Client: What is the target, and where does the binder sit?

Consultant: It is an anti-sigma factor antagonist from an Acidobacteriota bacterium. The binder, a nanobody, sits against a mostly helical patch. All structures and binding changes here are computed predictions, not observations.

Client: The target sequence is: MMQLEIGEKADVRIVRVKEAKLTYPNLSAFFAEVRQLVEGGTRKLLIDLSAVTYIDSASIGCLMDIYRLMQDRGGAVKLAGVQPRVETMISMTGVHKLIDLHREEGTALEAFGPAGGGKKKGKADA

The starting nanobody, numbered sequentially rather than by an antibody scheme, is: EVQLVESGGGLVQAGGSLRLSCVASGITVSGRLMAWYRQPPGNERDWVATIVGGILIYADSVKGRFTVSRDNAKNTLYLQMNSLEPEDTATYYCWDLSRDIWGQGTLVTVSS

Here is the predicted structure of the unmutated complex.
């Protein structure tokens, strides 16, 4: 059972994870919700992790799947409300070099400028 | 039982090359988030590179010199290290994030 709250500010779709833990087995439901938003035209996606105190490796993989989905559609995904422990887990994988992490929602929203949708790729073959 | 076994370390002169292997058993390397780390003597472990969903991410200190690849048929992750420098001396570890499993490491020594 995955508790999500879907919102929007300007042209940014906000997905708020209302779970303390983002872990398997809820990931397929989480990804399915995001896919529906993207199919519906979402191109600026903010995932709010402010309630999340723990993520597992599968969840980080899911975030990368979302990143690829958004990149394939010319959009961008950013994370907001990232707590220190969650930030440490993500940073251990190097994923933060591709997906922007923000402590505050306002900062994440500002980063979605007209031209500033996503980070430049790392050493990925592009 | 999940195991990761690194090999290919050794002594090499500065400017040389080595290829490290990480053979997995009990898991399939295909599609998984896996990483290389290294621990220089007397220092903390440092992230080297990550492979996830066909995306390769490298630490700035190794970009352009190191390449990660995987061979799904051999269930093996590789780290090709070129233009080695004495600062690359470390024990290199393969890491599988999802099971939080590390190999035992393979020592690379780069001499001046």
């Amino acid at each position: 059972m995955m508790q999500l709250e879907i919102g929007e500010k300007a042209d940014v779709r906000i997905v708020r994870v209302k779970e303390a833990k983002l872990t398997y087995p809820n990931l397929s439901a989480f990804f399915a919700e995001v896919r529906q938003l993207v199919e519906g035209g979402t191109r600026k996606l903010l995932i709010d992790l402010s309630a999340v105190t723990y993520i597992d490796s599968a969840s980080i993989g899911c975030l990368m799947d979302i990143y690829r989905l958004m990149q394939d559609r010319g959009g961008a995904v950013k994370l907001a409300g990232v707590q220190p422990r969650v930030e440490t887990m993500i940073s251990m994988t190097g994923v933060h070099k591709l997906i922007d992490l923000h402590r505050e929602e306002g900062t994440a929203l500002e980063a979605f400028g007209p031209a500033g949708g996503g980070k430049k790729k790392g050493k990925a073959d592009a | 039982e999940v195991q990761l076994v690194e090999s290919g370390g050794g002594l090499v002169q500065a400017g040389g090359s080595l290829r490290l292997s990480c053979v997995a058993s009990g898991i399939t390397v295909s599609g998984r988030l896996m990483a290389w780390y290294r621990q220089p003597p007397g220092n903390e472990r440092d992230w080297v590179a990550t492979i996830v969903g066909g995306i390769l991410i490298y630490a700035d200190s190794v970009k352009g010199r190191f390449t990660v690849s995987r061979d799904n048929a051999k269930n093996t992750l590789y780290l090709q290290m070129n233009s080695l420098e004495p600062e690359d001396t470390a024990t290199y570890y393969c890491w599988d994030l999802s099971r939080d499993i590390w190999g035992q490491g393979t020592l690379v020594t780069v001499s001046s």

Each step alters the template, the best design so far. Is G53→E with L56→F an upgrade?

Consultant: No, a predicted downgrade. In the binder's CDR2, G53 only grazes target R68, and L56 grazes target K123 and A124. The variant has no reliable placement, so the starting design stays the template.

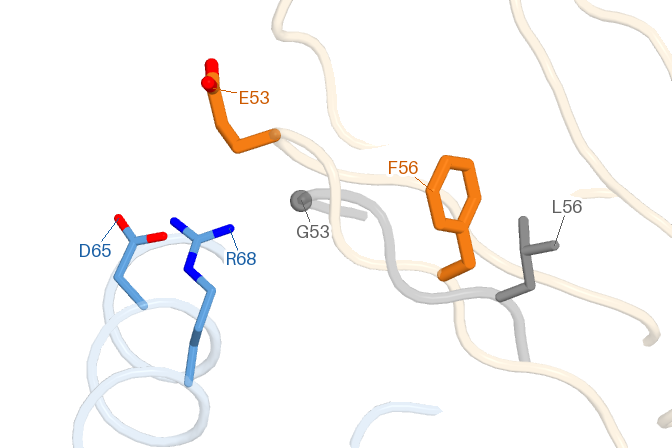
G53→E and L56→F near target D65 and R68, with old side chains gray, new ones orange and target residues blue. Each close-up shows one of several predicted models, with close polar atoms joined by dashes; some don't hold up in repeat predictions, and the text doesn't count them.

Client: What happens to binding with G53→E alone?

Consultant: It is predicted to deteriorate, again without a dependable pose. Glutamate might seem a partner for target R68, but this loop may need glycine's flexibility or small size.

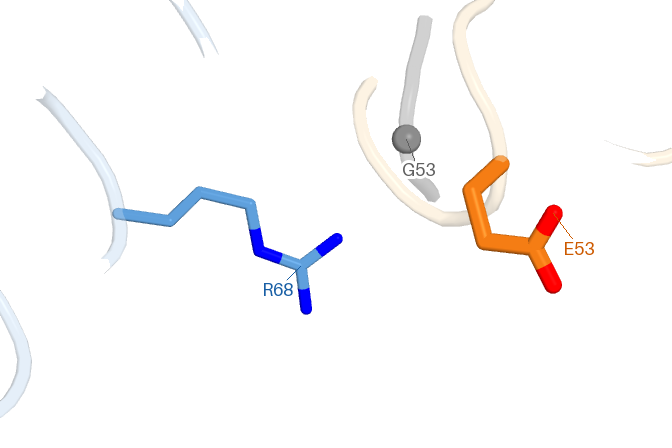
G53→E laid onto the template's pose, beside target R68.

Client: Do I57→L and Y58→R make a better or a worse binder?

Consultant: A worse one, as modelled. In CDR2, I57 rests against target G94, V95, K97 and L98, while Y58 brushes target K97. The variant's position is uncertain, and either swap could be responsible.

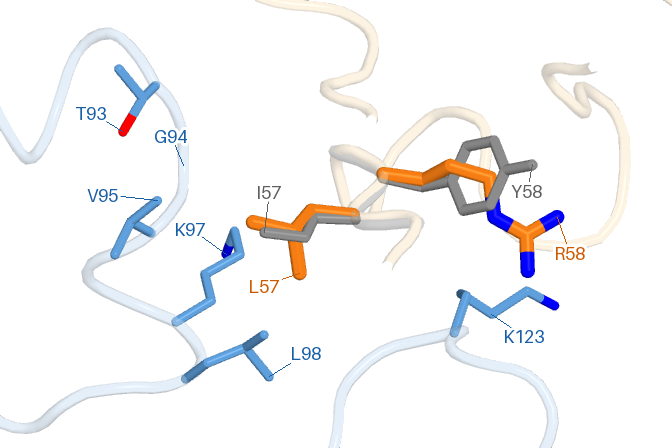
I57→L and Y58→R laid onto the template's pose, near target G94, V95, K97 and L98.

Client: How does V52→R change affinity?

Consultant: It is predicted to raise it greatly. This CDR2 valine touches only target M64. Arginine keeps that contact, lies against target G61, hydrogen-bonds to its backbone and forms a salt bridge with target D65. Its length and charge seem well matched here. Elsewhere, binder L33 reaches target M64 and binder D60 pairs with target K97, though binder W95 leaves target T93. This becomes the template.

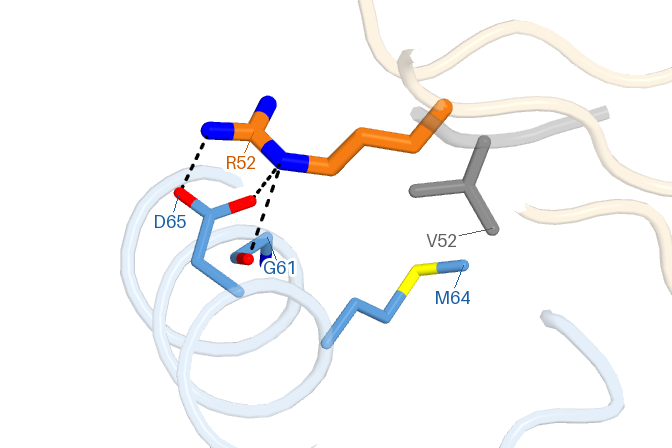
V52→R beside target G61, M64 and D65.

Client: Is R52→S with G54→D an upgrade?

Consultant: No, a computed downgrade. Serine keeps target M64 but gives up G61 and the D65 salt bridge, a plausible cause. Aspartate, like the glycine it replaces, only skims target R68.

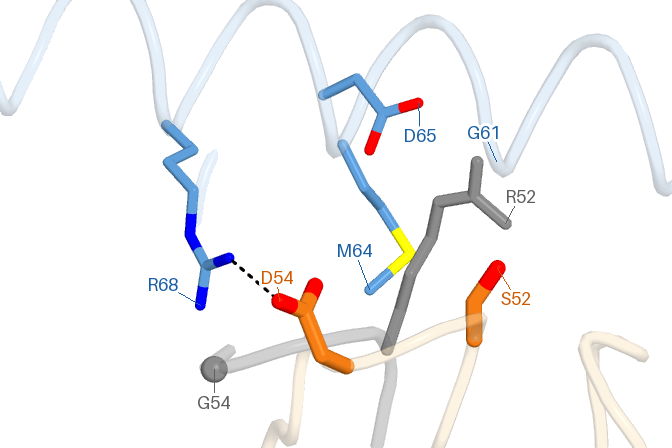
R52→S and G54→D near target G61, M64, D65 and R68.

Client: What happens to binding with T50→V and S98→K?

Consultant: It is predicted to deteriorate sharply. T50, in CDR2, hydrogen-bonds to the backbone of target T93, which valine's side chain cannot do. S98, in CDR3, hardly meets target S57. With both changed and no trustworthy pose, the cause stays open.

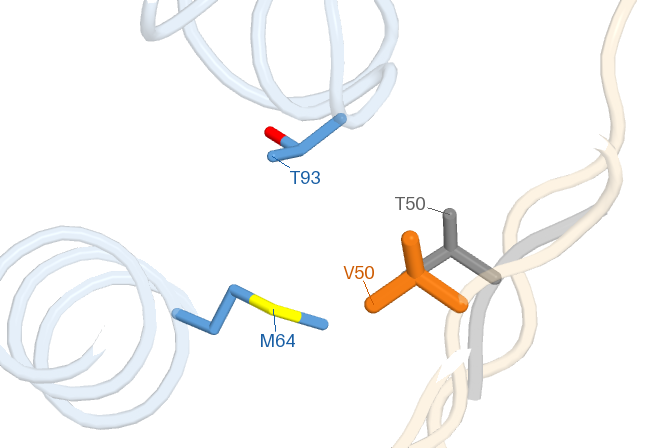
T50→V near target M64 and T93.

Client: Do L97→I and S98→G make a better or a worse binder?

Consultant: A better one, as modelled. In CDR3, isoleucine keeps leucine's contact with target T93 but loses its backbone hydrogen bond to target S57. Glycine, like serine, just brushes S57. The contacts don't explain the gain, but both swaps enter the template.

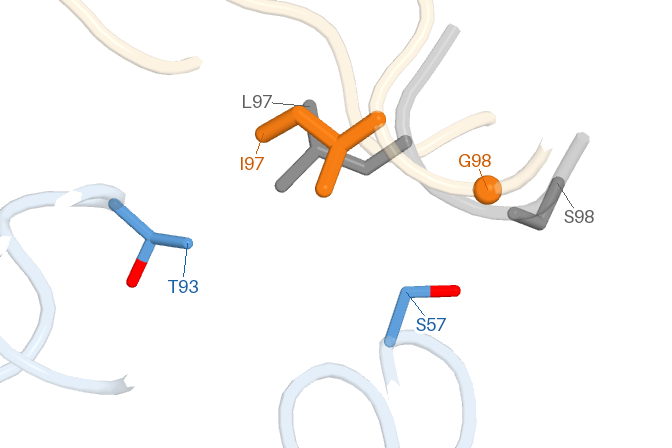
L97→I and S98→G near target S57 and T93.

Client: How do L33→F and L56→T change affinity?

Consultant: They are predicted to raise it. In CDR1, leucine touches target I60 and M64; phenylalanine also reaches target G61, T93 and V95, suggesting its ring fills a largely nonpolar hollow. Binder position 56 makes no lasting contact either way, and binder I57 loses target G94. The ring is the likelier contributor, though it isn't tested alone. Both swaps join the template.

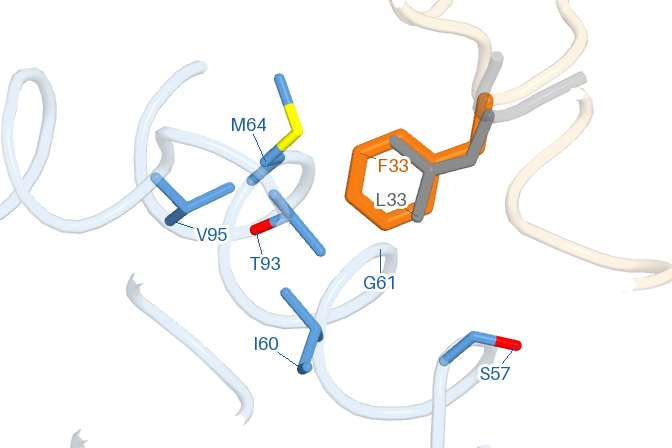
L33→F among target I60, G61, M64, T93 and V95.

Client: Is I57→H with G98→T an upgrade?

Consultant: No, a large predicted downgrade, with no settled pose. Binder I57 now nestles against target M64, V95, K97 and L98, a greasy surface that may suit polar histidine poorly. G98 only skims target S57, but threonine could also interfere.

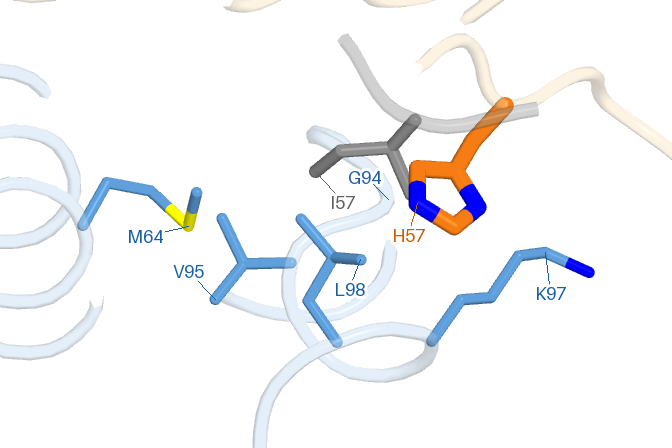
I57→H near target M64, V95, K97 and L98.

Client: What happens to binding with I97→H?

Consultant: It is predicted to deteriorate sharply. Histidine keeps target T93 and adds S57; binder W47 gains a hydrogen bond to the T93 backbone, and binder I57 regains target G94. However, binder F33, I55 and W95 lose target V95, R68 and M92, respectively. The ring may shift the interface at the expense of packing elsewhere.

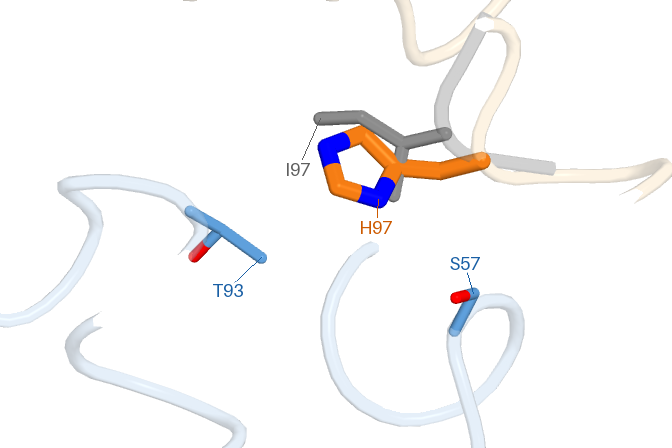
I97→H beside target S57 and T93.

Client: Do I57→M and W95→M make a better or a worse binder?

Consultant: A much worse one, as modelled. M57 keeps target M64, V95 and L98 but drops K97. In CDR3, W95 leans on target M92, whereas methionine finds no stable partner. Binder W47 picks up target H96, apparently too little to compensate.

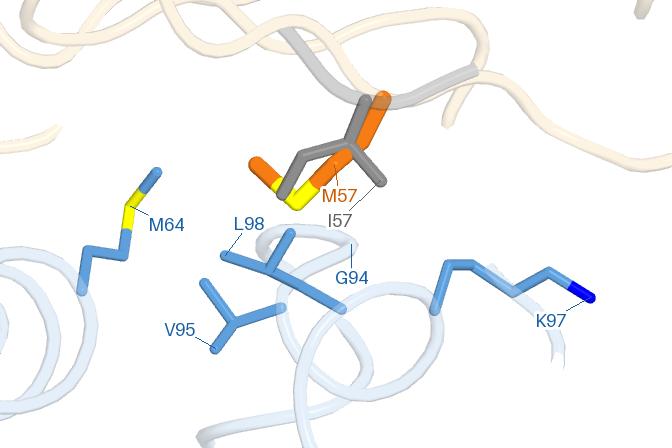
I57→M near target M64, V95, K97 and L98.

Client: How do F33→Q and I55→V change affinity?

Consultant: They are predicted to lower it greatly. Glutamine trades all the ring's packing for a hydrogen bond to the backbone of target G61. In CDR2, valine keeps isoleucine's contacts with target M64, R68 and L98. Binder T50 and I57 gain target M64 and G94, respectively, but losing the ring probably outweighs that.

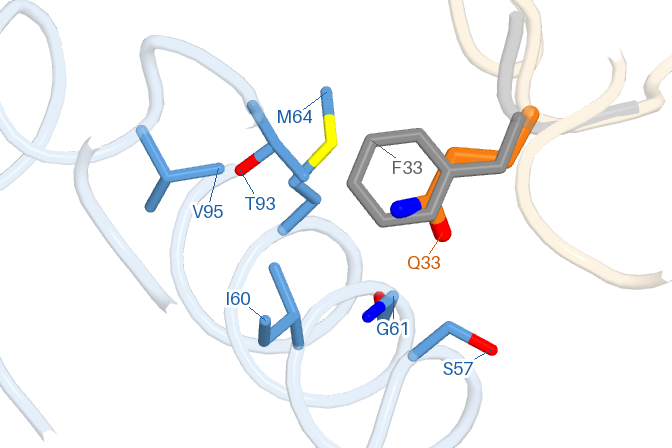
F33→Q among target I60, G61, M64, T93 and V95.

Client: Is F33→Y with I57→F an upgrade?

Consultant: No, a large computed downgrade, without a credible pose. Both original side chains sit against target M64 and V95, where an added hydroxyl or a bulkier ring might not fit.

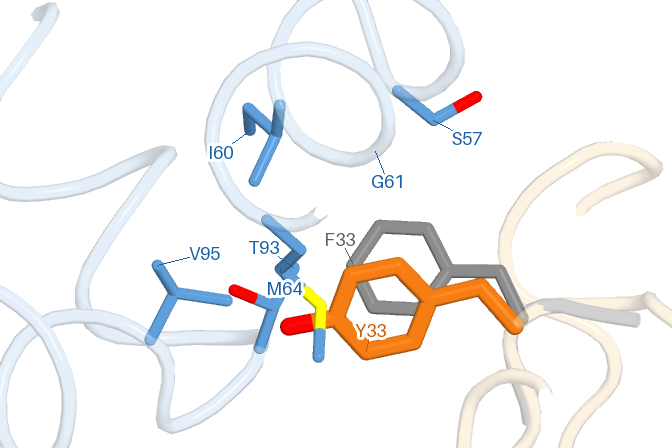
F33→Y laid onto the template's pose, near target I60, M64, T93 and V95.

Client: What happens to binding with T50→N and R52→G?

Consultant: It is predicted to deteriorate sharply, and the placement becomes unreliable. Glycine cannot replace arginine's bonds to target G61 and D65, and asparagine may not reproduce threonine's bond to target T93.

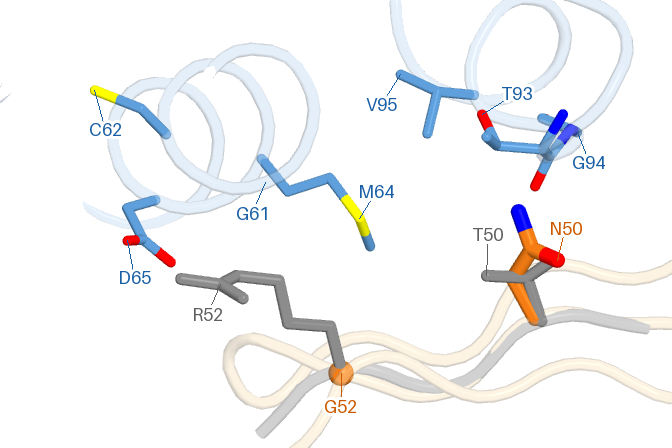
T50→N and R52→G laid onto the template's pose, near target G61, D65 and T93.

Client: Does I57→Y make a better or a worse binder?

Consultant: A much worse one, as modelled, from this swap alone. No convincing pose emerges. Isoleucine's space beside target M64, V95, K97 and L98 may be the wrong shape for tyrosine.

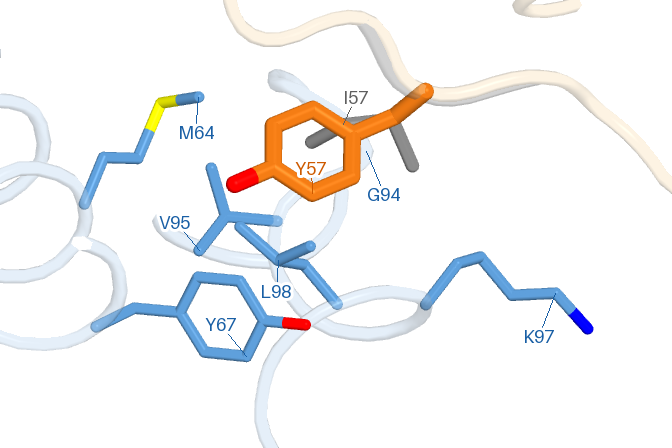
I57→Y laid onto the template's pose, near target M64, V95, K97 and L98.

Client: How do R52→Y and I97→L change affinity?

Consultant: They are predicted to lower it greatly. Tyrosine still covers target G61 and M64 but lacks arginine's hydrogen bond and salt bridge, the likelier cause. Leucine adds target S57 and I60 to its T93 contact. Meanwhile, binder I57 gains target G94 and binder I55 loses target L98.

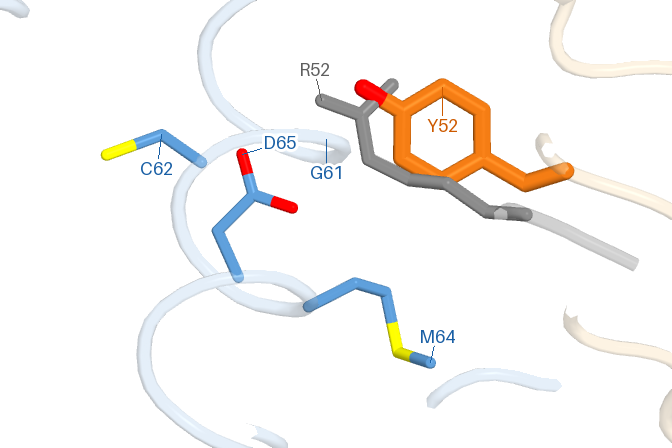
R52→Y beside target G61, M64 and D65.

Client: Is F33→L with I57→L an upgrade?

Consultant: No, a large predicted downgrade. L33 keeps target I60 and M64 and adds S57, but loses G61, T93 and V95. L57 holds only target V95 and L98. Binder I97 gains target S57, yet both leucines seem to fill their spaces less well.

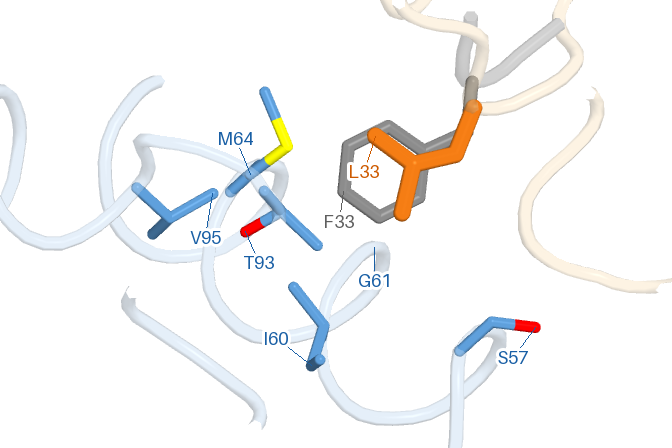
F33→L among target S57, I60, G61, M64, T93 and V95.

Client: What happens to binding with R52→T?

Consultant: It is predicted to deteriorate sharply. Threonine touches only target M64, losing G61 and D65, and binder I55 slips off target L98. This single swap supports the value of arginine's reach and charge.

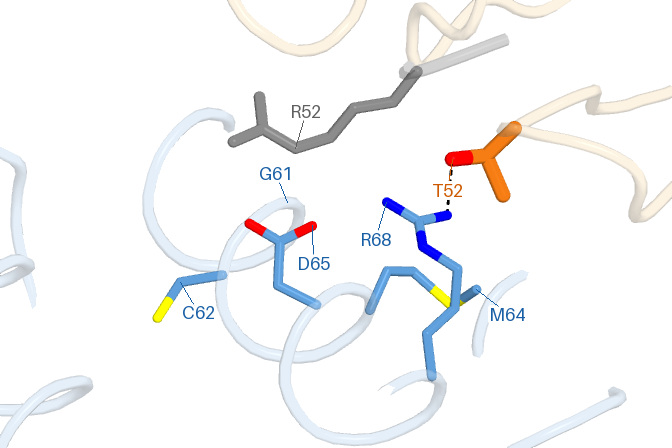
R52→T near target G61, M64 and D65.

Client: Which design is best overall?

Consultant: The template carrying L33→F, V52→R, L56→T, L97→I and S98→G. It is predicted to bind far better than the start, with a confidently modelled interface.

Its sequence is: EVQLVESGGGLVQAGGSLRLSCVASGITVSGRFMAWYRQPPGNERDWVATIRGGITIYADSVKGRFTVSRDNAKNTLYLQMNSLEPEDTATYYCWDIGRDIWGQGTLVTVSS

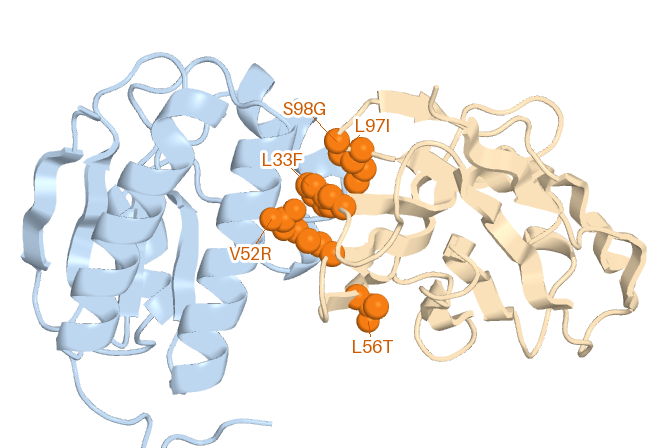
The final complex, with the target pale blue, the binder pale orange and side chains that differ from the start as orange spheres.

Client: What does this target want from a binder?

Consultant: The predictions favor nonpolar packing around target M64 and V95, anchored by polar bonds. On the binder, the clearest preference is long, positive arginine at 52, reaching target G61 and D65. They also favor phenylalanine in the hollow at 33, branched isoleucine at 57 and isoleucine at 97, though much of that evidence comes from paired swaps.

The favored design also keeps binder T50 and Y37 hydrogen-bonded to the backbones of target T93 and M92, and binder D60 paired with target K97. Binder W47, I55 and W95 supply further packing. Of these, Y37, W47 and D60 are never varied.

Single swaps argue against glutamate at binder position 53, tyrosine at 57, histidine at 97 and threonine at 52. Paired swaps add caution about uncharged residues at 52, smaller or more polar ones at 33, and any replacement of T50 or I57.